# Minibinder variants against the thioredoxin domain of 5'-adenylylsulfate reductase-like 4

The target was the thioredoxin domain of 5'-adenylylsulfate reductase-like 4 from Arabidopsis thaliana.

Target sequence: GVESDERPRFVAVTEGDERWLQIALDMIHKNKCDYVALLFYASWCPFSRSFRPSFDVISSLYSSIPHFAIKESSIKPSTLSKYGVHGFPTLLLLNSTMRARYRGTRMLDSLVAFYSDVTG

Starting minibinder: NRLRREIVALLREIVRVHREDGGESPDLMEGLVKQDVDNIPEFKAALLKEFIQILKRIAGDDPSPKLLELLRRLEAVVQELLEEEERARQ

Here is the predicted structure of the unmutated complex.
């Protein structure tokens, strides 16, 4: 017989909030993806705005990973602290057991290296 | 610029007082302030006004009188900077 268990590819970045953070974690626990990517950003921060095009590109390159952009005004400060967010932008790759923080430049080649190292 | 130096001083004092008050998320507030202080020459006053909103959210609904005074002074100085920037464009 033909198997029909197909899951959607994650092509576009999802604009999320605190509820979407829990949804992203549930996707990992329910084995719908191995990793999720979270970009915490602030509209008032020029560095967040300059980073966003690279995040959009990396999301297309790693379409098996759902990518979420979470605006600072849509999430409680205590939740930002829980995830160790100390500035914007902050990018995290998460799986069921670990959380990896991106500390590199806003350049795409650095992002690709990070994703390869974490997921690899 | 005198206004930007005053903004830096106020931001540092806000972090100190919030931590002394036992306020929530003191490391988040400190991290955000350090990021701004390092980049304050690049930030326009309009962006600083938006930045103040996250500081107020971290300070919460019932900040100490001292913290409230510092936040109000910060808002006033940033507003003065905005007006100065607007005059310079004319």
């Amino acid at each position: 017989g033909v198997e029909s268990d197909e899951r959607p590819r994650f092509v576009a970045v999802t604009e999320g909030d605190e509820r979407w953070l829990q949804i992203a974690l549930d996707m990992i626990h329910k084995n719908k993806c191995d990793y999720v990517a979270l970009l915490f950003y602030a509209s008032w921060c020029p560095f967040s705005r300059s980073f966003r095009p690279s995040f959009d590109v990396i999301s297309s390159l790693y379409s098996s990973i759902p990518h979420f952009a979470i605006k600072e005004s849509s999430i409680k400060p205590s939740t930002l602290s829980k995830y160790g967010v100390h500035g914007f932008p902050t990018l995290l790759l998460l799986n069921s057991t670990m959380r990896a923080r991106y500390r590199g430049t806003r350049m795409l080649d650095s992002l690709v290296a990070f994703y390869s190292d974490v997921t690899g | 610029n005198r206004l930007r130096r005053e903004i830096v001083a106020l931001l540092r004092e806000i972090v100190r007082v919030h931590r002394e008050d036992g306020g929530e998320s003191p490391d988040l507030m400190e991290g955000l302030v350090k990021q701004d202080v390092d980049n304050i020459p690049e930030f326009k006053a309009a962006l600083l006004k938006e930045f103040i909103q996250i500081l107020k959210r971290i300070a919460g609904d019932d900040p100490s009188p001292k913290l409230l005074e510092l936040l109000r002074r910060l808002e006033a100085v940033v507003q003065e900077l905005l007006e100065e920037e607007e005059r310079a464009r004319q």

All structures and binding outcomes here were computed, and none has been checked by experiment.

## Variant 1: L32F and L47R

Judged against the starting design, our first baseline, L32F with L47R conferred diminished predicted binding. Binder Leu32 had lain against target Gly87 and Phe88, with a backbone-to-backbone hydrogen bond to His86, while binder Leu47 had covered target Trp44 and Pro46. The variant could not be placed reliably on the target, and neither edit could be blamed alone.

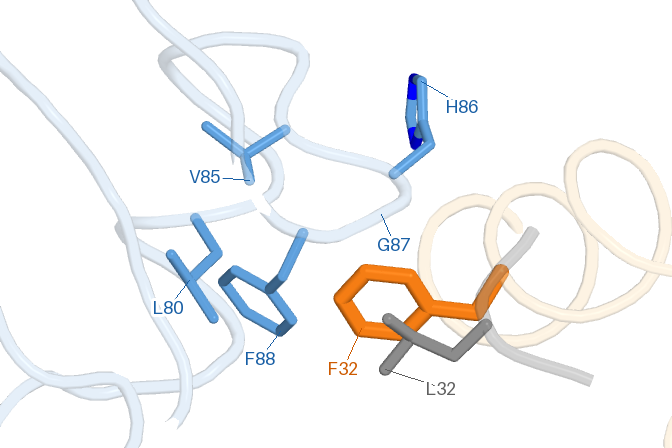
L32F beside target His86, Gly87 and Phe88, with the old side chain gray, the new one orange and target residues blue. Dashes in these pictures mark polar contacts in a single prediction; only those that persist from model to model count as bonds in the text.

## Variant 2: E42A

Relative to the baseline, E42A lowered predicted affinity. Glu42, in the binder's second helix, had made no consistent target contact, and the alanine variant had no dependable binding mode. The contacts did not explain the loss.

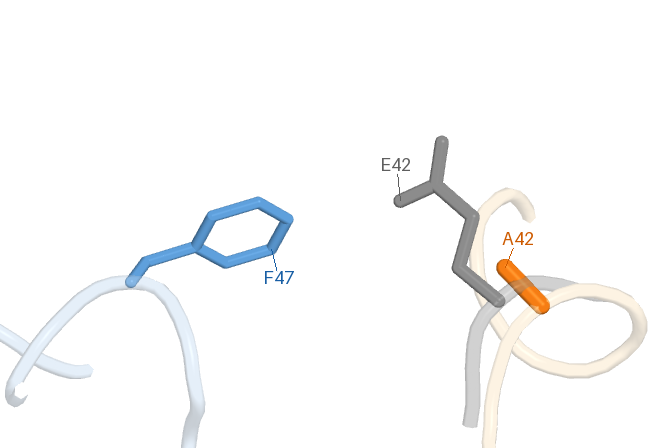
E42A, overlaid on the baseline pose, near target Phe47.

## Variant 3: S25L and I58F

With S25L and I58F applied, binding was expected to be reduced. Ser25, in a binder loop, had hydrogen-bonded to target Ser81, and Ile58, in the third helix, had rested on target Pro77. No convincing complex emerged. Leucine lacks a hydrogen-bonding side chain and phenylalanine needs more room, so either could have contributed.

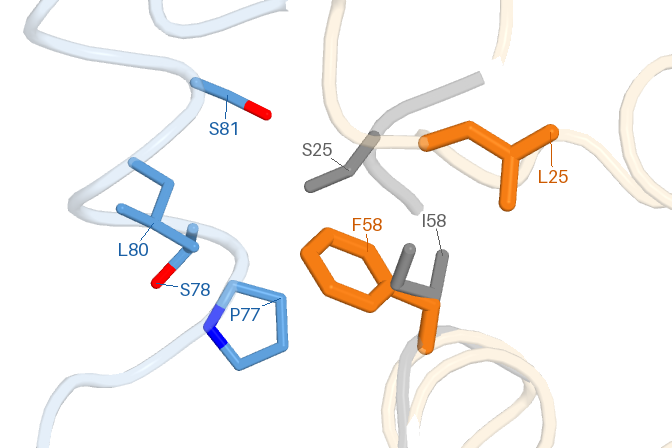
S25L and I58F, overlaid on the baseline pose, near target Pro77 and Ser81.

## Variant 4: L32S

Against the baseline, L32S conferred weaker predicted binding, and the binder's placement became uncertain. Serine could in principle keep the backbone bond to target His86, so the likelier cost was leucine's nonpolar packing against Gly87 and Phe88.

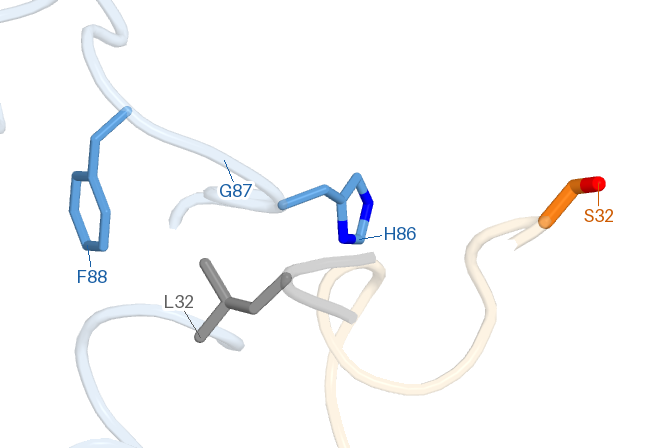
L32S, overlaid on the baseline pose, beside target His86, Gly87 and Phe88.

## Variant 5: S25D

S25D raised predicted affinity greatly and became the baseline. Aspartate kept the hydrogen bond to target Ser81, perhaps more firmly, since a carboxylate is a good acceptor for a hydroxyl. Elsewhere, binder Glu42 and Phe43 picked up target Phe47, and binder Ile54 exchanged target Phe88 for Trp44.

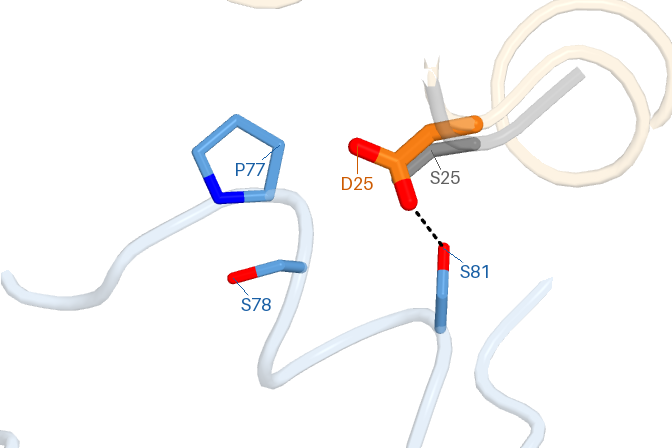
S25D near target Pro77, Ser78 and Ser81.

## Variant 6: E50V

With E50V applied, modelled binding was sharply reduced. Glu50, in the binder's third helix, had hydrogen-bonded to target Ser43 while lying against Trp44. Valine is shorter and has no polar tip, which may be why no well-defined complex remained.

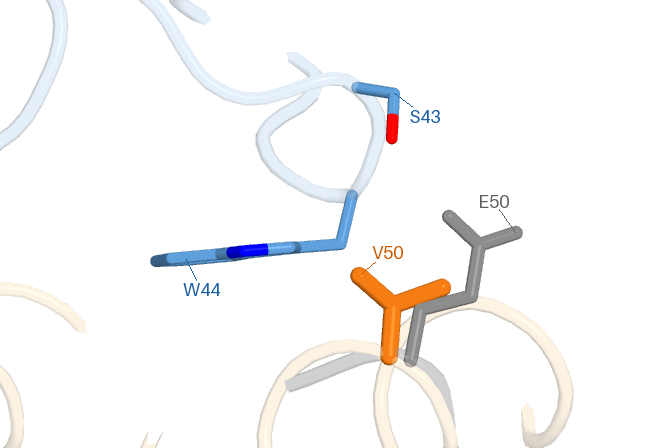
E50V, overlaid on the baseline pose, beside target Ser43 and Trp44.

## Variant 7: L32A

Judged against the baseline, L32A conferred greatly diminished predicted binding and left the pose unresolved. Binder Leu32 had combined its backbone bond to target His86 with packing on Phe88. Alanine is nonpolar too, but its methyl group was probably too small to do that packing.

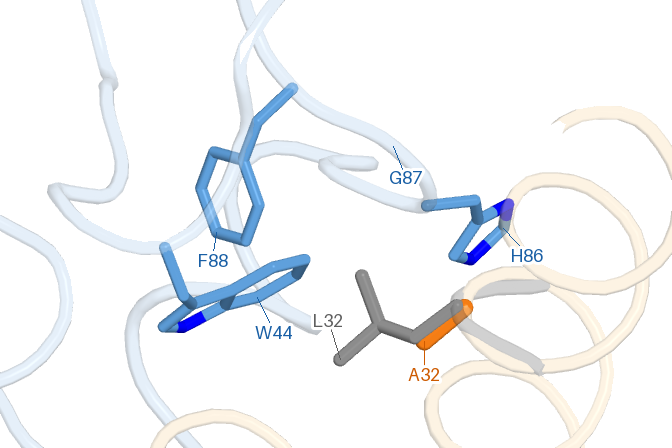
L32A, overlaid on the baseline pose, near target Trp44, His86 and Phe88.

## Variant 8: F43Y

Relative to the baseline, F43Y lowered computed affinity. At this binder loop position, both rings contacted target Trp44, Pro46 and Phe47. Binder Leu28 gained target His86, while binder Gln35 lost Phe47. The added hydroxyl may have been poorly accommodated on a nonpolar patch, though the contacts gave no clear cause.

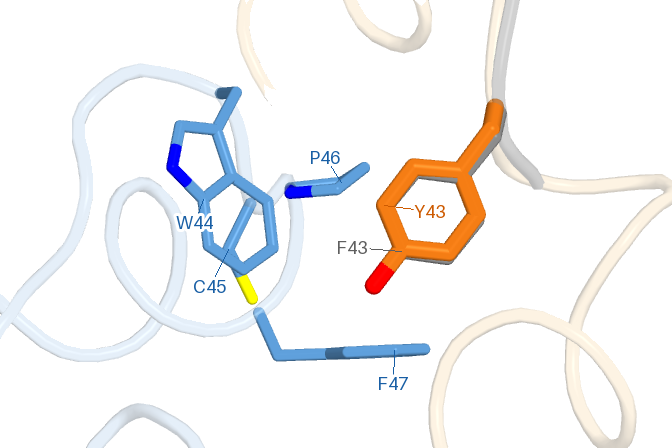
F43Y against target Trp44, Cys45, Pro46 and Phe47.

## Variant 9: G31N

With G31N applied, binding was predicted to be much reduced. Gly31, in the binder's second helix, had only grazed target His86, and the asparagine variant found no reliable placement. A side chain here might have crowded His86 and disturbed its backbone bond to binder Leu32.

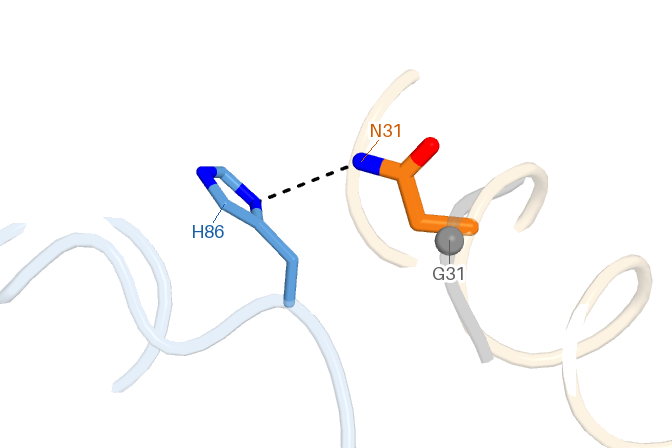
G31N beside target His86.

## Variant 10: L32D

Against the baseline, L32D conferred far weaker predicted binding, with no trustworthy model of the complex. It put a charge where leucine had packed against target Phe88, and burying a carboxylate is costly. Like the serine and alanine variants, it suggested a need for nonpolar bulk.

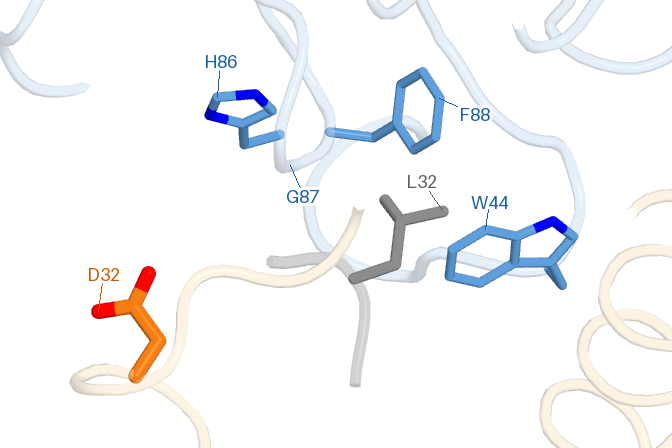
L32D, overlaid on the baseline pose, near target His86, Gly87 and Phe88.

## Variant 11: E42A

On the baseline carrying Asp25, E42A lowered predicted affinity steeply. Binder Glu42 now leaned on target Phe47, and shortening it left the binding mode uncertain. Lost packing was at most a partial explanation, because the same edit had also hurt when that contact was absent.

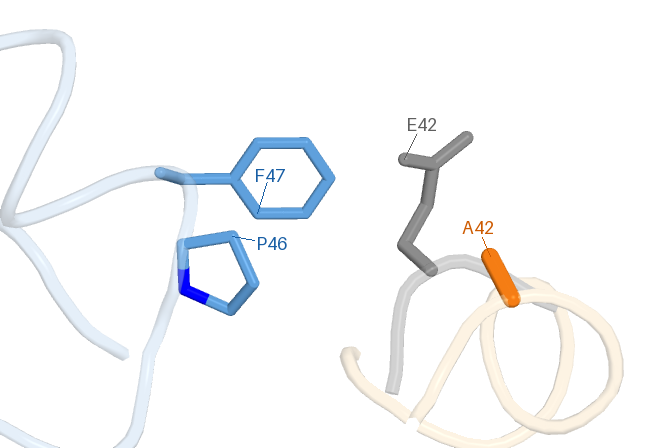
E42A near target Pro46 and Phe47.

## Variant 12: F51Y

With F51Y applied, expected binding was strongly reduced. Phe51, in the binder's third helix, had sat against target Trp44, whereas the tyrosine variant gave no credible pose. The extra hydroxyl may have lacked either space or a hydrogen-bonding partner.

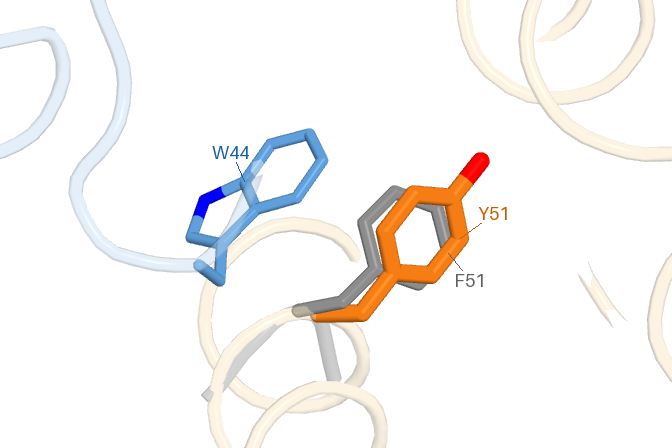
F51Y, overlaid on the baseline pose, beside target Trp44.

## Variant 13: I54S

Judged against the baseline, I54S conferred improved predicted binding and was carried forward. Ile54, in the binder's third helix, had simply packed against target Trp44 and Glu72; serine hydrogen-bonded to both. A hydroxyl plausibly suited the indole NH and the carboxylate better than a hydrocarbon did.

Binder Leu28 and Leu32 also gained target His86 and Trp44, respectively. The improvement came even though binder Gln35 lost target Phe47 and binder Arg57 lost its hydrogen bonds to the target backbone at Glu72 and Ile75.

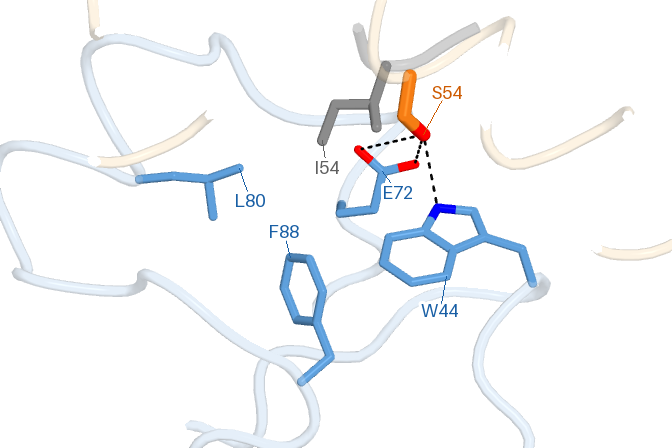
I54S among target Trp44, Glu72, Leu80 and Phe88.

## Variant 14: D25S

Relative to the new baseline, the reversion D25S lowered predicted affinity markedly. Binder Asp25 had touched target Pro77 and hydrogen-bonded to Ser81, and with serine the complex was no longer well defined. The preference for aspartate thus held with Ser54 in place.

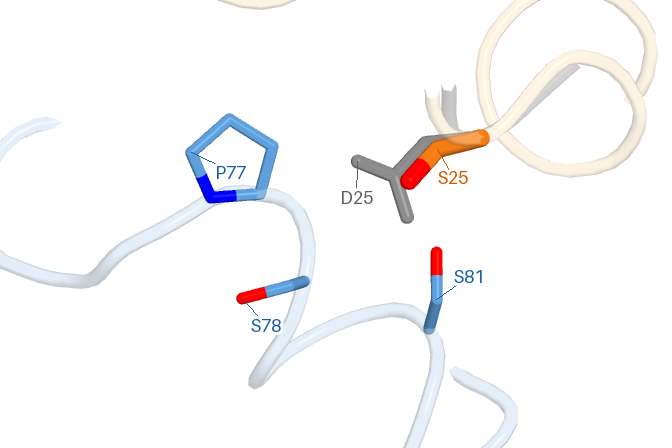
D25S, overlaid on the baseline pose, near target Pro77, Ser78 and Ser81.

## Variant 15: L47D

With L47D applied, modelled binding was enhanced, and this variant became the baseline. Leucine, in the binder's third helix, had covered target Trp44 and Pro46. Aspartate kept Trp44, gave up Pro46 and formed a salt bridge with target Arg49, while binder Leu28 and Leu32 lost their recently gained contacts.

The charge pairing apparently outweighed the lost packing. Repulsion from Arg49 could also have hurt the earlier L47R variant, although that edit was never tested alone.

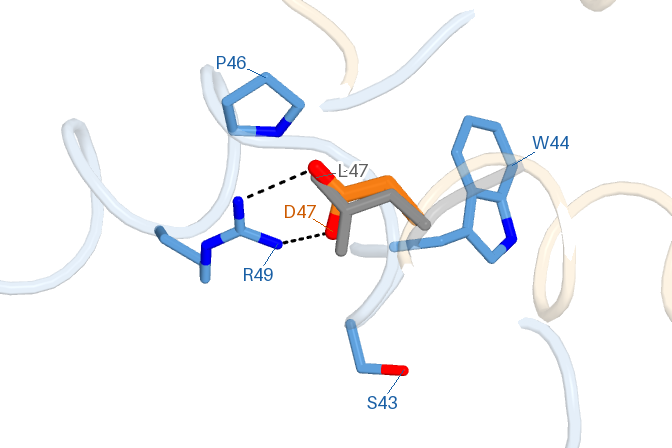
L47D near target Trp44, Pro46 and Arg49.

## Variant 16: D36V and E42A

Against the baseline, D36V with E42A conferred better predicted binding, and both edits were kept. In the binder's second helix, Val36 only brushed target Trp44, as aspartate had, and Ala42 retained the contact with target Phe47. The contacts therefore did not explain the gain. E42A alone had hurt earlier baselines, but the background had since changed, so D36V could not be given the credit.

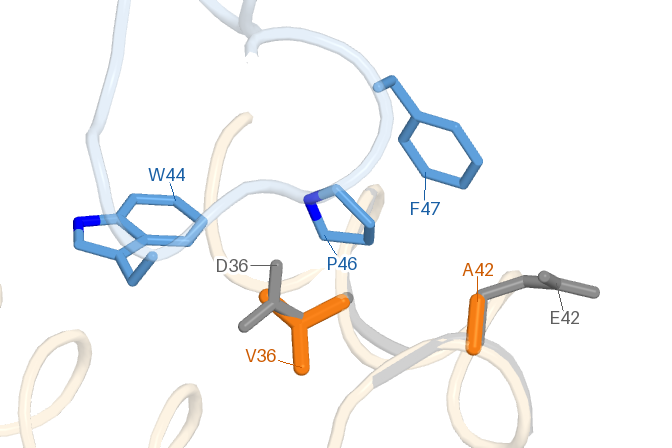
D36V and E42A near target Trp44, Pro46 and Phe47.

## Variant 17: L28K and A42I

Relative to that baseline, L28K with A42I lowered computed affinity greatly. Lys28, in the binder's second helix, still lay on target Pro77 and Leu80, and binder Ile42 reached target Pro46 as well as Phe47. However, binder Asp25, Leu32 and Phe43 lost target Pro77, Gly87 and Phe47, respectively, while binder Gln35 gained Gly87. A charge on a nonpolar patch, or a branched side chain displacing Phe43, could have been responsible.

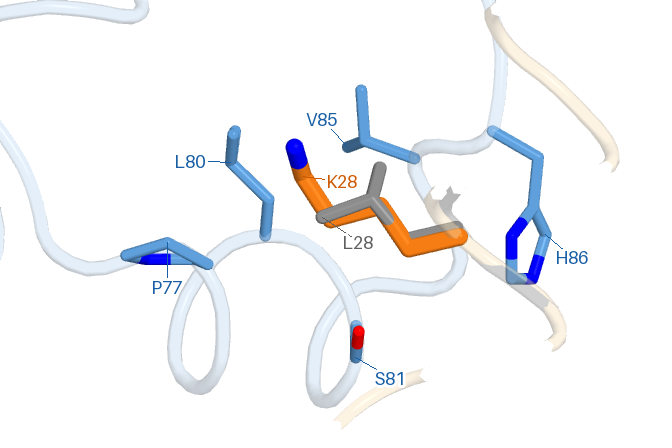
L28K near target Pro77, Leu80 and His86.

## Variant 18: D25E

With D25E applied, predicted binding was roughly maintained, and the baseline kept Asp25. Glutamate preserved the contact with target Pro77 and the hydrogen bond to Ser81 and also reached Ser78, while binder Leu32 lost target Gly87. The carboxylate seemed to matter more than side-chain length.

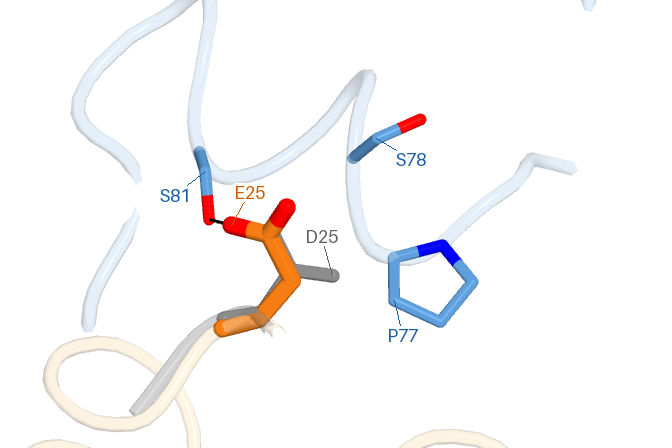
D25E near target Pro77, Ser78 and Ser81.

## The final design: S25D, D36V, E42A, L47D and I54S

Variant 16 was the best overall, with a confidently modelled interface and far better predicted binding than the start.

Final sequence: NRLRREIVALLREIVRVHREDGGEDPDLMEGLVKQVVDNIPAFKAADLKEFIQSLKRIAGDDPSPKLLELLRRLEAVVQELLEEEERARQ

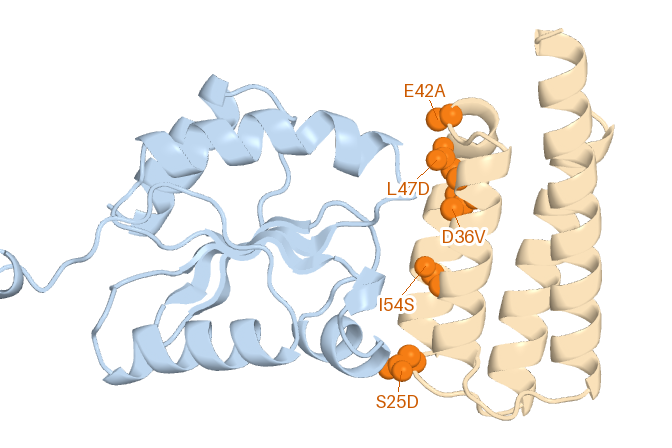
The final complex, with the target pale blue, the binder pale orange and side chains that differ from the start as orange spheres.

## What this target wants from a binder

The predictions favored a nonpolar core: binder Phe43 on target Trp44, Pro46 and Phe47, binder Phe51 on Trp44, and binder Leu32 on target Gly87 and Phe88, with its backbone bonded to His86. Binder Leu28 and Ile58 covered target Pro77, though neither was varied alone.

Around that core, they favored polar side chains with specific partners: a carboxylate at binder position 25 for target Ser81, Asp47 for target Arg49, Glu50 for target Ser43, and Ser54 for target Trp44 and Glu72.

On the binder, they disfavored small or charged replacements for Leu32, tyrosine at 43 or 51, asparagine at 31, valine at 50 and serine at 25. Lys28 with Ile42 also fared poorly. Ala42 was favored only alongside Val36 in the later background, so that pair is best transferred together.